# Side-chain changes in a minibinder against a bacterial BFN domain-containing protein

The target is a bacterial BFN domain-containing protein.

Target sequence: MAVHQVLMEIAGVRMDVPSAQPVVVLREVEGGRHLPIWIGTNEATSIVFAVQGIEPPRPLTHDLLLSVATAFGRTLTRVRIHTVEEGVFHAALEFSDGTVVDSRASDAIALAARTDCPILCTETVLDEAGLVMSGDGELREPSHRSGEAEQQLPPETQVEQFRDFLDNVDPEDF

Starting binder sequence: FSKRIERQIFDLFMDYFAAGGEDEEALYQELYRYFAENGIVLSREKFQLEKEFFREIYEVKNQ

Computed backbone of the complex, before any changes:
């Protein structure tokens, strides 16, 4: 098993102009790559609540999910974003008893934000969908991938949407 | 954005909605300055999308 899991942190949630959809951006803790994931408004709201420490008047679905796990004696120990297929990210929730549950990446991120558990991403996903910060502060595809045809990725549309989004994301220090 | 700036942006939107959504231009101008401090131009189209998103957050927060 090669080293193919990378520790990530939530960089933020911002609205993408062309798609009018929220995007959560994950950032390598020890690297320069970012991973943008287009998500639904409900999941984006949930992530913002967790990141900002907002206590809603009634538990959100992700709060309830964790309460159910706790009621059965389990805690979430880490999440992994391990596969991207046709623009859809697949994640795994790992629990204290070793149980692994399939999840959308948006849900896994929302849960990780509440539990402060590690968010891991496979090298394969970062190679396929990760972006690097250029010297001008824009995120771009890595050079080895720009010449490779990726199945099911709409090339110009996704790049255009991501570039518009990047104009409004925190630049990293270099 | 830093976590501090992200929190300030969040608080600006929440205060705006708590006050009844008055003086949208003042909100835009203040947010424009925060974005510009981080090298980002906040277009009015982007601002409207962010405002709608934070309006939903405000409504859920205050259910």
């Amino acid at each position: 098993m090669a080293v193919h899991q990378v520790l990530m942190e939530i960089a933020g949630v911002r609205m993408d102009v062309p798609s009018a959809q929220p995007v959560v951006v994950l950032r390598e803790v020890e690297g320069g790559r970012h991973l943008p994931i287009w998500i639904g408004t409900n999941e984006a709201t949930s992530i913002v609540f967790a990141v900002q420490g907002i206590e809603p008047p009634r538990p959100l679905t992700h709060d309830l999910l964790l309460s159910v796990a706790t009621a059965f004696g389990r805690t979430l120990t880490r999440v992994r974003i391990h596969t991207v297929e046709e623009g859809v990210f697949h994640a795994a929730l790992e629990f204290s008893d070793g149980t692994v549950v399939d999840s959308r990446a948006s849900d896994a991120i929302a849960l990780a934000a509440r539990t402060d558990c590690p968010i891991l991403c496979t090298e394969t996903v970062l190679d396929e969908a990760g972006l690097v910060m250029s010297g001008d502060g824009e995120l771009r595809e890595p050079s080895h991938r720009s010449g490779e045809a990726e199945q099911q990725l709409p090339p110009e549309t996704q790049v255009e949407q991501f570039r518009d989004f990047l104009d409004n994301v925190d630049p990293e220090d270099f | 954005f830093s976590k501090r700036i992200e929190r300030q942006i969040f608080d600006l939107f929440m205060d705006y909605f708590a006050a009844g959504g008055e003086d949208e231009e003042a909100l835009y101008q203040e947010l424009y300055r925060y974005f510009a401090e981080n090298g980002i131009v906040l277009s009015r189209e982007k601002f409207q999308l962010e405002k709608e998103f934070f309006r939903e957050i405000y409504e859920v927060k205050n259910q």

All structures and binding effects here are computed predictions, not experimental measurements.

## Round 1: L42M/E45W/K46A/V60A

Q: What does L42M/E45W/K46A/V60A do to the starting binder?

A: It is predicted to destabilize the complex severely. In the starting binder, E45 and K46 of helix 3 rest against target V17, K46 hydrogen-bonds to the backbone of target M15, and V60 meets target F49; loop residue L42 has no lasting contact. The variant cannot be placed reliably, so no single change can be blamed. The start remains the parent sequence, the design on which the next changes are made.

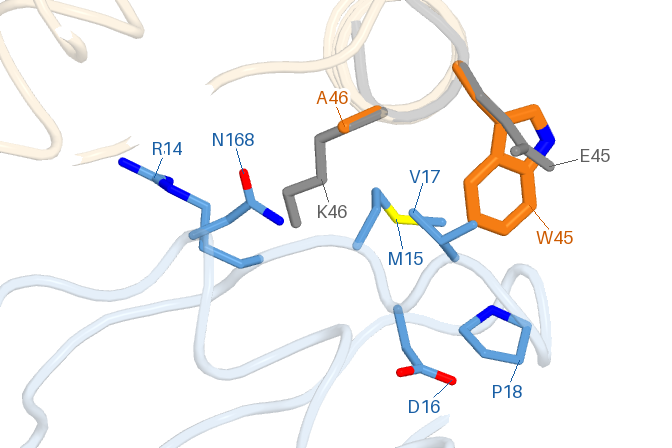
K46A and E45W, overlaid on the earlier pose near target R14, M15 and V17, with old side chains gray, new ones orange and target residues blue. The close-ups each come from a single predicted structure, whose polar contacts are dashed; the text follows the consensus of the predictions, so the two can differ.

## Round 2: K46Q

Q: How does K46Q, in binder helix 3, compare with the parent sequence?

A: This variant is more likely to bind, by the model. Glutamine keeps the lysine's hydrogen bond to the target M15 backbone and its contact with target V17, while binder E50 gains a salt bridge to target R14. Removing a positive charge near that arginine may favor the pairing. K46Q is carried forward.

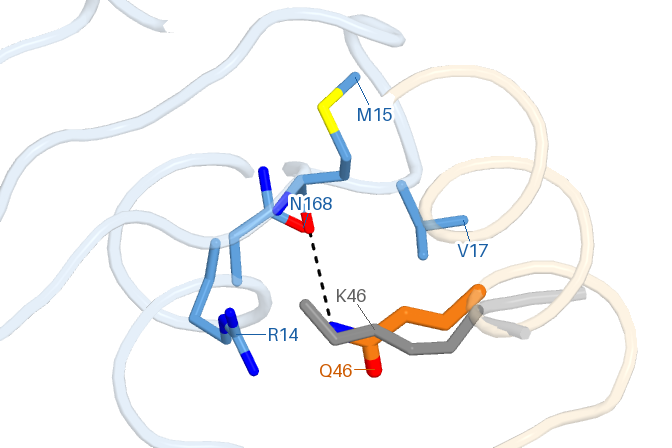
K46Q beside target R14, M15 and V17.

## Round 3: K61A

Q: What follows from K61A, near the end of binder helix 3?

A: Predicted stability stays about level. Lysine lies against target F49 and I54, whereas alanine reaches only F49; elsewhere, binder E6 picks up a contact with target G12. The long side chain appears dispensable here, but the change is not adopted.

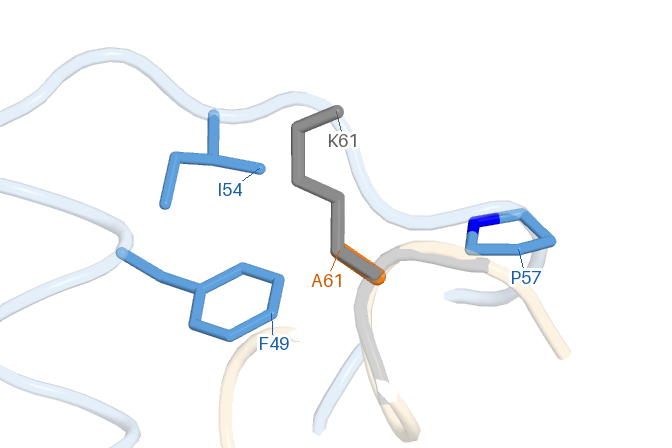
K61A with target F49, I54 and P57.

## Round 4: G39V/E45F/I57Q

Q: How does the binder fare with G39V/E45F/I57Q?

A: By the model, it is far less likely to bind. In the parent sequence, I57 nestles among target T45, V48 and F49, E45 meets target V17, and G39 sits in a loop without a steady partner. No dependable pose emerges for the variant. Polar glutamine may suit that largely nonpolar patch poorly, though the other changes could also contribute. None is kept.

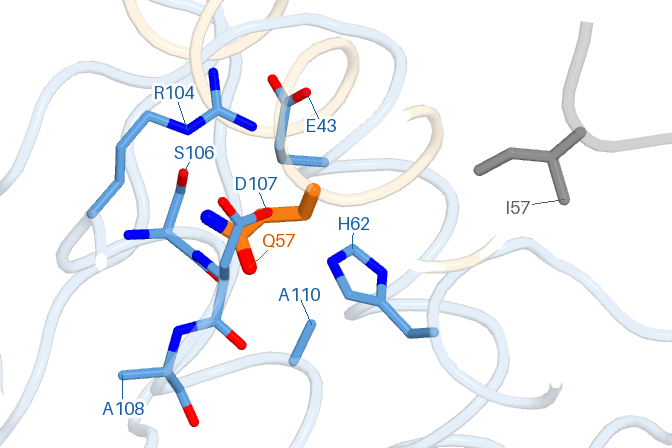
I57Q, overlaid on the earlier pose, with target E43, H62, R104 and D107.

## Round 5: E6Y/G39V

Q: What is the effect of E6Y/G39V on the binder?

A: The pair is predicted to destabilize the complex greatly, and is dropped. E6, in binder helix 1, forms a salt bridge with target R14; tyrosine loses it and only grazes target V13 and Q52. Binder V39 gains a contact with target D170. The missing charge pair is a plausible cause, but valine might also strain a loop that favors flexible glycine.

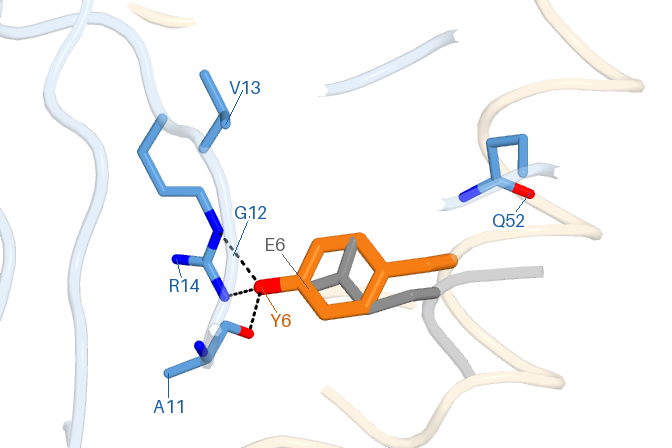
E6Y near target V13, R14 and Q52.

## Round 6: I9V/V60I

Q: Where does the binder stand after I9V/V60I?

A: Binding becomes more likely in the model. Binder I9 only brushes target R14 and V9 has no lasting contact, while position 60 stays against target F49 with a larger hydrophobic side chain. The binder shifts: its F1 backbone hydrogen-bonds to target R27, its E6 meets target G12, and its E50 loses the salt bridge to target R14. This round cannot separate the two changes, and both enter the parent sequence.

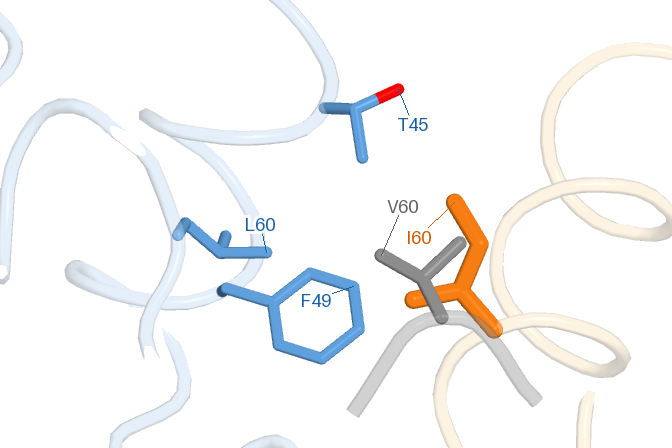
V60I with target T45, F49 and L60.

## Round 7: A36G/I57M

Q: What happens when the binder carries A36G/I57M?

A: The prediction is a less stable complex, so the parent sequence stands. Although the pose moves, binder M57 touches target T45, V48 and F49 as isoleucine does, and position 36 stays off the interface. The contacts do not explain the loss; glycine may weaken helix 2, or flexible methionine may fit less snugly.

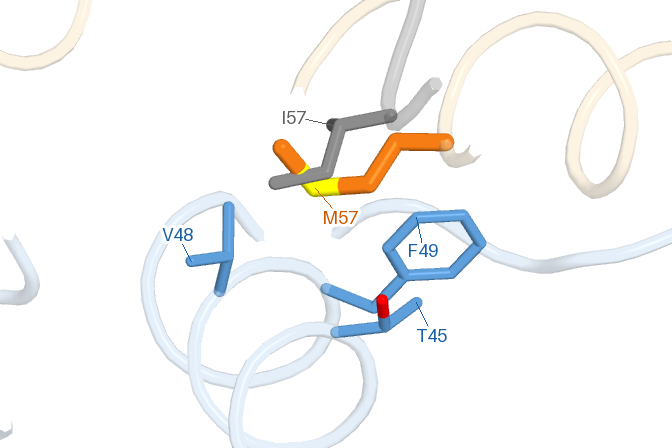
I57M beside target T45, V48 and F49.

## Round 8: I57V/K61M

Q: How does I57V/K61M in binder helix 3 affect the complex?

A: It is predicted to destabilize it. The smaller V57 keeps target T45 and F49 but loses V48, while M61 meets target F49 and I54 as lysine does. In the shifted pose, binder F53 loses target V13, and binder F1 gains target V13, V25 and V169. Those gains apparently fail to offset the altered fit of helix 3, and the pair is set aside.

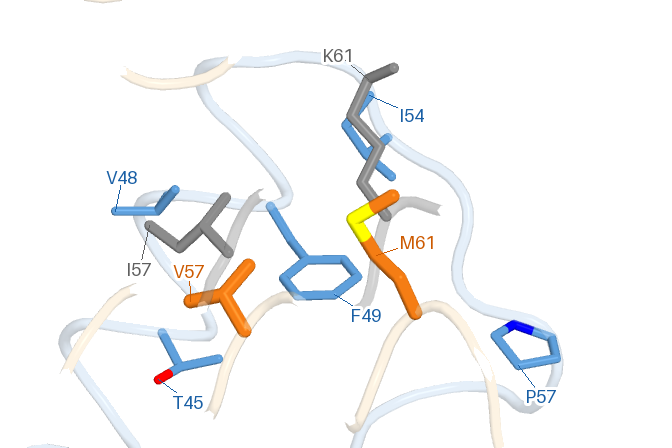
K61M and I57V with target T45, V48, F49 and I54.

## Round 9: E30K/E56K

Q: What comes of reversing two binder charges with E30K/E56K?

A: The variant is about as likely to bind as the parent sequence, by the model. Binder position 30 has no steady contact either way. Binder E56 skims target T41, whereas K56 hydrogen-bonds to target N42, and binder F1 reaches target V25 as the pose adjusts. A surface hydrogen bond may add little because water competes for it. Neither change is retained.

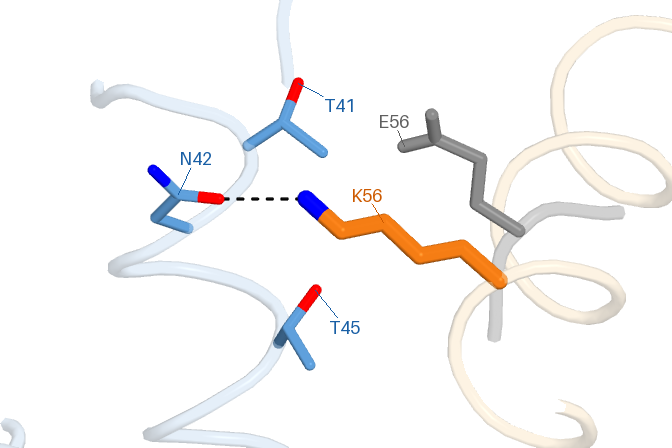
E56K near target T41, N42 and T45.

## Round 10: I60V

Q: What does I60V, restoring the binder's starting residue, do on its own?

A: It makes binding less likely in the model. Valine still touches target F49, but the binder moves, losing the F1 backbone hydrogen bond to target R27 and the E6 contact with target G12, while its I40 meets target N168 and V169. In this sequence, isoleucine's extra bulk seems to help set the pose, so I60 stays.

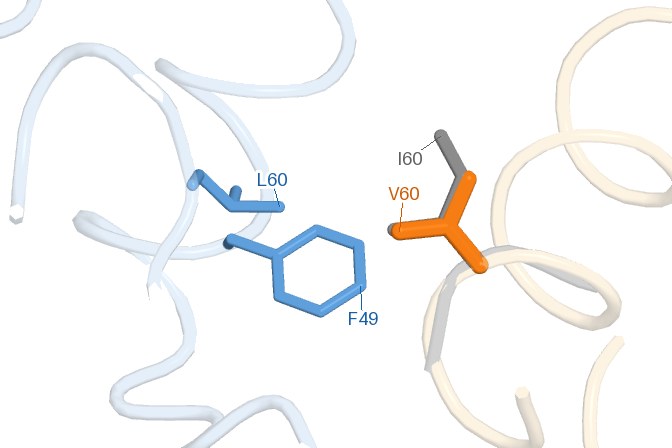
I60V, with the old binder overlaid on the new pose, beside target F49 and L60.

## Round 11: F54Y/E56H/I57V/K61A

Q: How does the binder respond to F54Y/E56H/I57V/K61A, all in helix 3?

A: Together these changes are predicted to stabilize the complex, and all join the parent sequence. Binder H56 settles against target T41 and T45, where glutamate only skims T41. Y54 lightly touches target R14 in addition to the V48 that phenylalanine brushes. V57 gives up target V48 and A61 gives up target I54, but both keep target F49. The pose shifts, and binder F1 gains target V25. Histidine's fuller contact may contribute, though it is never tested alone. I57V also appears in round 8, so its company evidently matters.

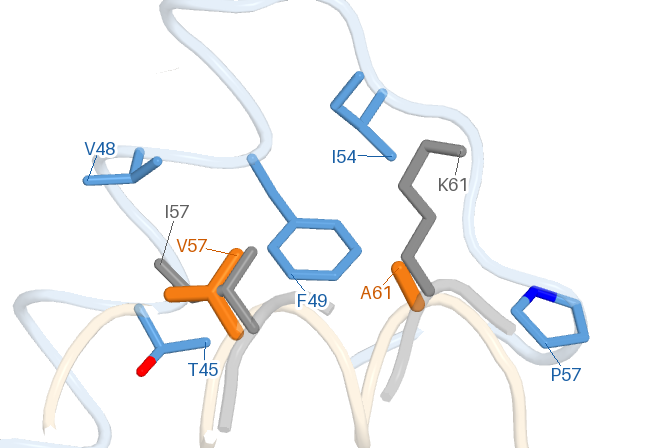
I57V and K61A with target T45, V48, F49 and I54.

## Round 12: R7A/F10N/Y54L/I60M

Q: What does R7A/F10N/Y54L/I60M mean for the binder?

A: Modelled binding becomes far less likely, and the set is discarded. Binder R7 hydrogen-bonds to target Q52, including its backbone, and binder F10 covers target V48, Q52 and I54; A7 and N10 keep only glancing contacts. L54 has no steady partner, although M60 adds target T45 to F49. As the binder moves, its F1 loses target A11, G12 and V25. A weakened helix 1 grip is a likely, but not isolated, cause.

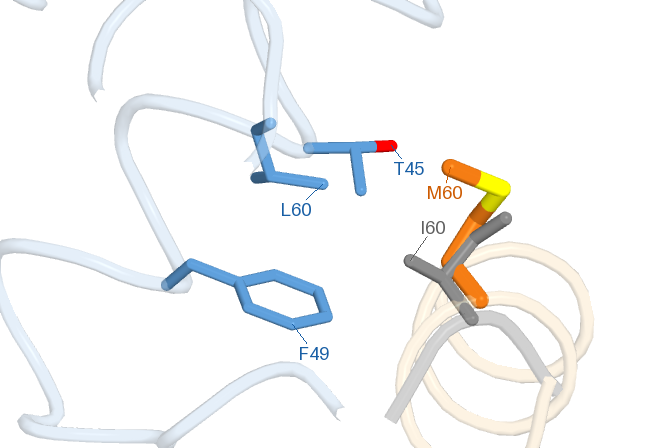
I60M near target T45, F49 and L60.

## Round 13: E50F

Q: What results from placing an aromatic ring in binder helix 3 with E50F?

A: The change is predicted to destabilize the complex. Phenylalanine still lies against target R14 and M15, but it cannot make glutamate's hydrogen bond to the M15 backbone, and the pose shifts. An exposed backbone group probably needs a polar partner, which nonpolar bulk cannot supply. E50 stays.

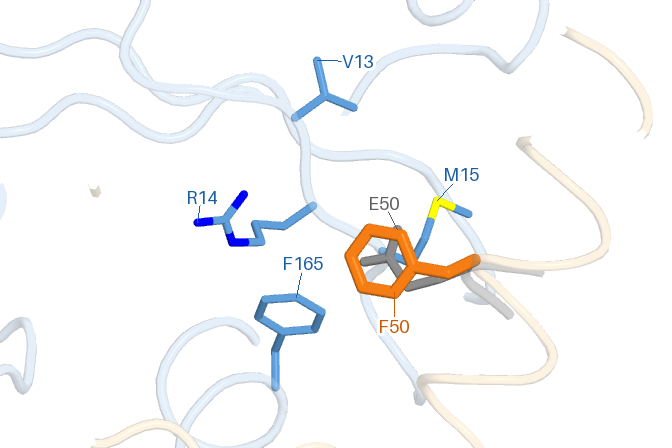
E50F beside target V13, R14, M15 and F165.

## Round 14: E50Q

Q: How does E50Q compare with the parent sequence?

A: The binder is less likely to bind, by the model. Despite its similar size, glutamine keeps only the packing with target M15, losing the backbone hydrogen bond and the contact with target R14. Taken with E50F, this suggests that the site favors a negatively charged carboxylate beside the arginine. The parent sequence is unchanged.

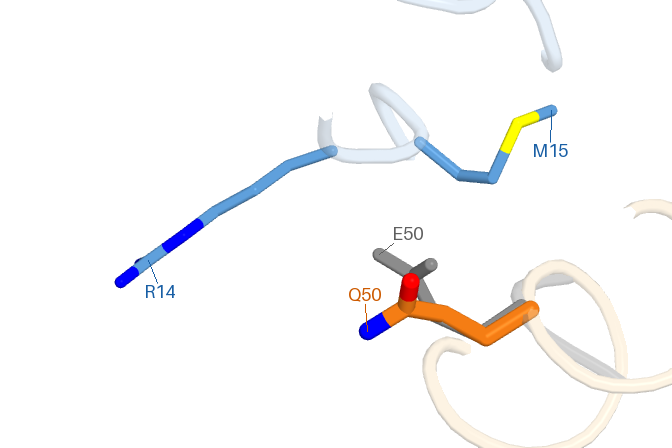
E50Q with target R14 and M15.

## Round 15: I5F/Y34V/I60V

Q: What is the outcome of I5F/Y34V/I60V in the binder?

A: The combination is predicted to stabilize the complex and becomes the parent sequence. Binder V60 touches target T45 as well as F49, and binder E50 regains its salt bridge with target R14. F5 lacks isoleucine's faint contact with target R14, and position 34 remains off the interface. Since I60V alone is unfavorable in round 10, its effect may depend on the surrounding sequence, or the other two changes may outweigh it by adjusting the binder's fold.

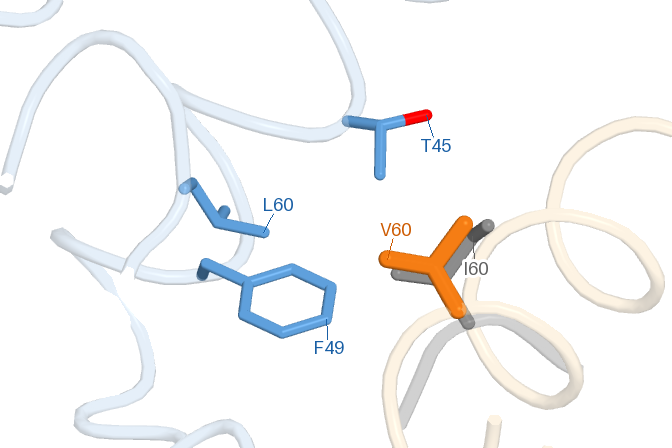
I60V beside target T45, F49 and L60.

## Round 16: A36K

Q: What does A36K do in binder helix 2?

A: It leaves predicted binding essentially unchanged. Neither alanine nor lysine makes a lasting contact with the target, so the added charge probably faces solvent. The parent sequence keeps A36.

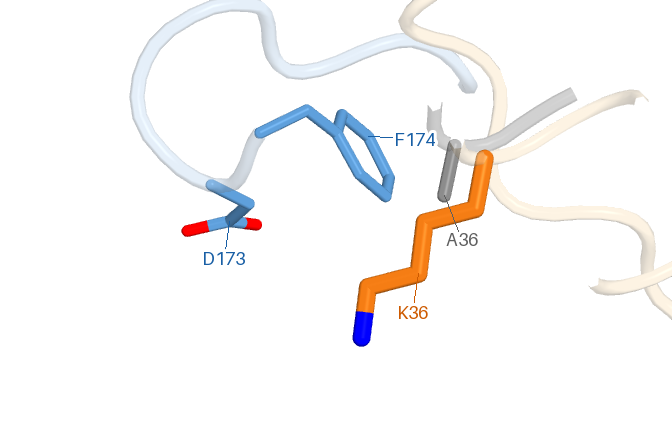
A36K with target D173 and F174.

## Round 17: F10Q/F53Y

Q: How does replacing two binder phenylalanines through F10Q/F53Y turn out?

A: A large destabilization is predicted, and neither change is kept. Q10 retains target Q52 and I54 but loses V48. F53 sits among target V13, M15, T41, A44, T45 and V48; tyrosine hydrogen-bonds to the backbone of A44 and T45 but loses packing with V13 and T45. Binder E6 also loses its hydrogen bond to the target V13 backbone, and binder V57 loses target T45. Polar groups seem ill suited to this hydrophobic surface, though either change could dominate.

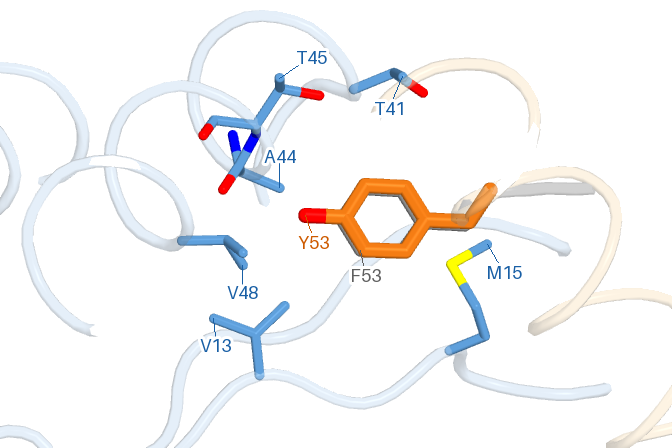
F53Y among target V13, M15, T41, A44, T45 and V48.

## Round 18: R7Y/F10H/Q63L

Q: Where does R7Y/F10H/Q63L leave the binder?

A: The model makes it less likely to bind. Y7 leans on target Q52 without arginine's hydrogen bonds, and H10 keeps target Q52 and I54 but loses V48. Binder position 63 only grazes target P57 either way. The helix 1 losses offer the likeliest explanation, and these changes are not carried forward.

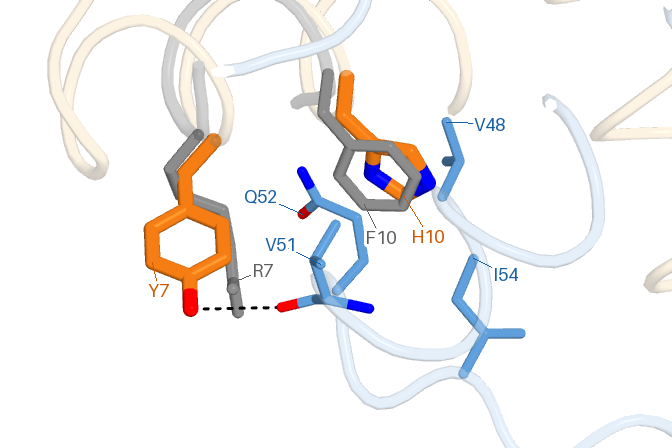
F10H and R7Y near target V48, Q52 and I54.

## The resulting design and what the target favors

The best design overall comes from round 15 and is far more likely to bind than the start, by the model. It carries I5F/I9V/Y34V/K46Q/F54Y/E56H/I57V/K61A, and its interface is predicted with confidence.

Final binder sequence: FSKRFERQVFDLFMDYFAAGGEDEEALYQELYRVFAENGIVLSREQFQLEKEFYRHVYEVANQ

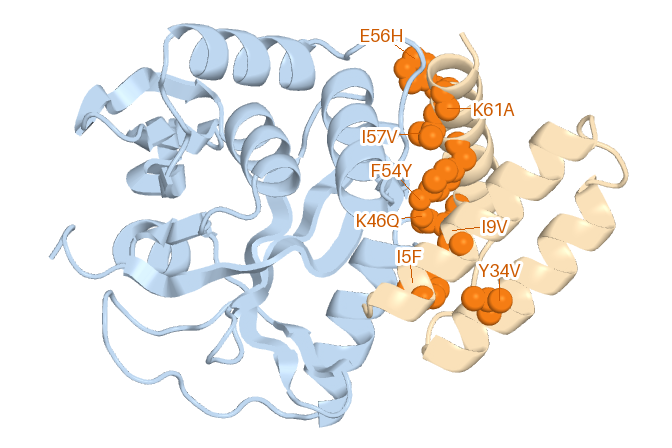
The final complex, with the target pale blue, the binder pale orange and side chains that differ from the start as orange spheres.

The predictions favor a hydrophobic center: binder F53 between the target's V13/M15 strand and its T41–V48 helix, F10 over target V48, Q52 and I54, and L49 against target M15, V17 and A20. Binder F1 extends the interface toward target V25 and R27. Along target T45 and F49, aliphatic residues suit binder positions 57 and 60, with the choice of valine or isoleucine depending on context; histidine fits at 56, and alanine suffices at 61.

Around this center, the predictions favor specific polar partners: glutamates at binder positions 6 and 50 for target R14 and the neighboring backbone, glutamine at 46 for the target M15 backbone, and arginine at 7 for target Q52. Of these, only Q46 and E50 are supported by single changes. The predictions argue against removing those acidic groups, placing polar side chains at binder positions 10, 53 or 57, or replacing loop G39 with valine, although most of that evidence comes from combined changes.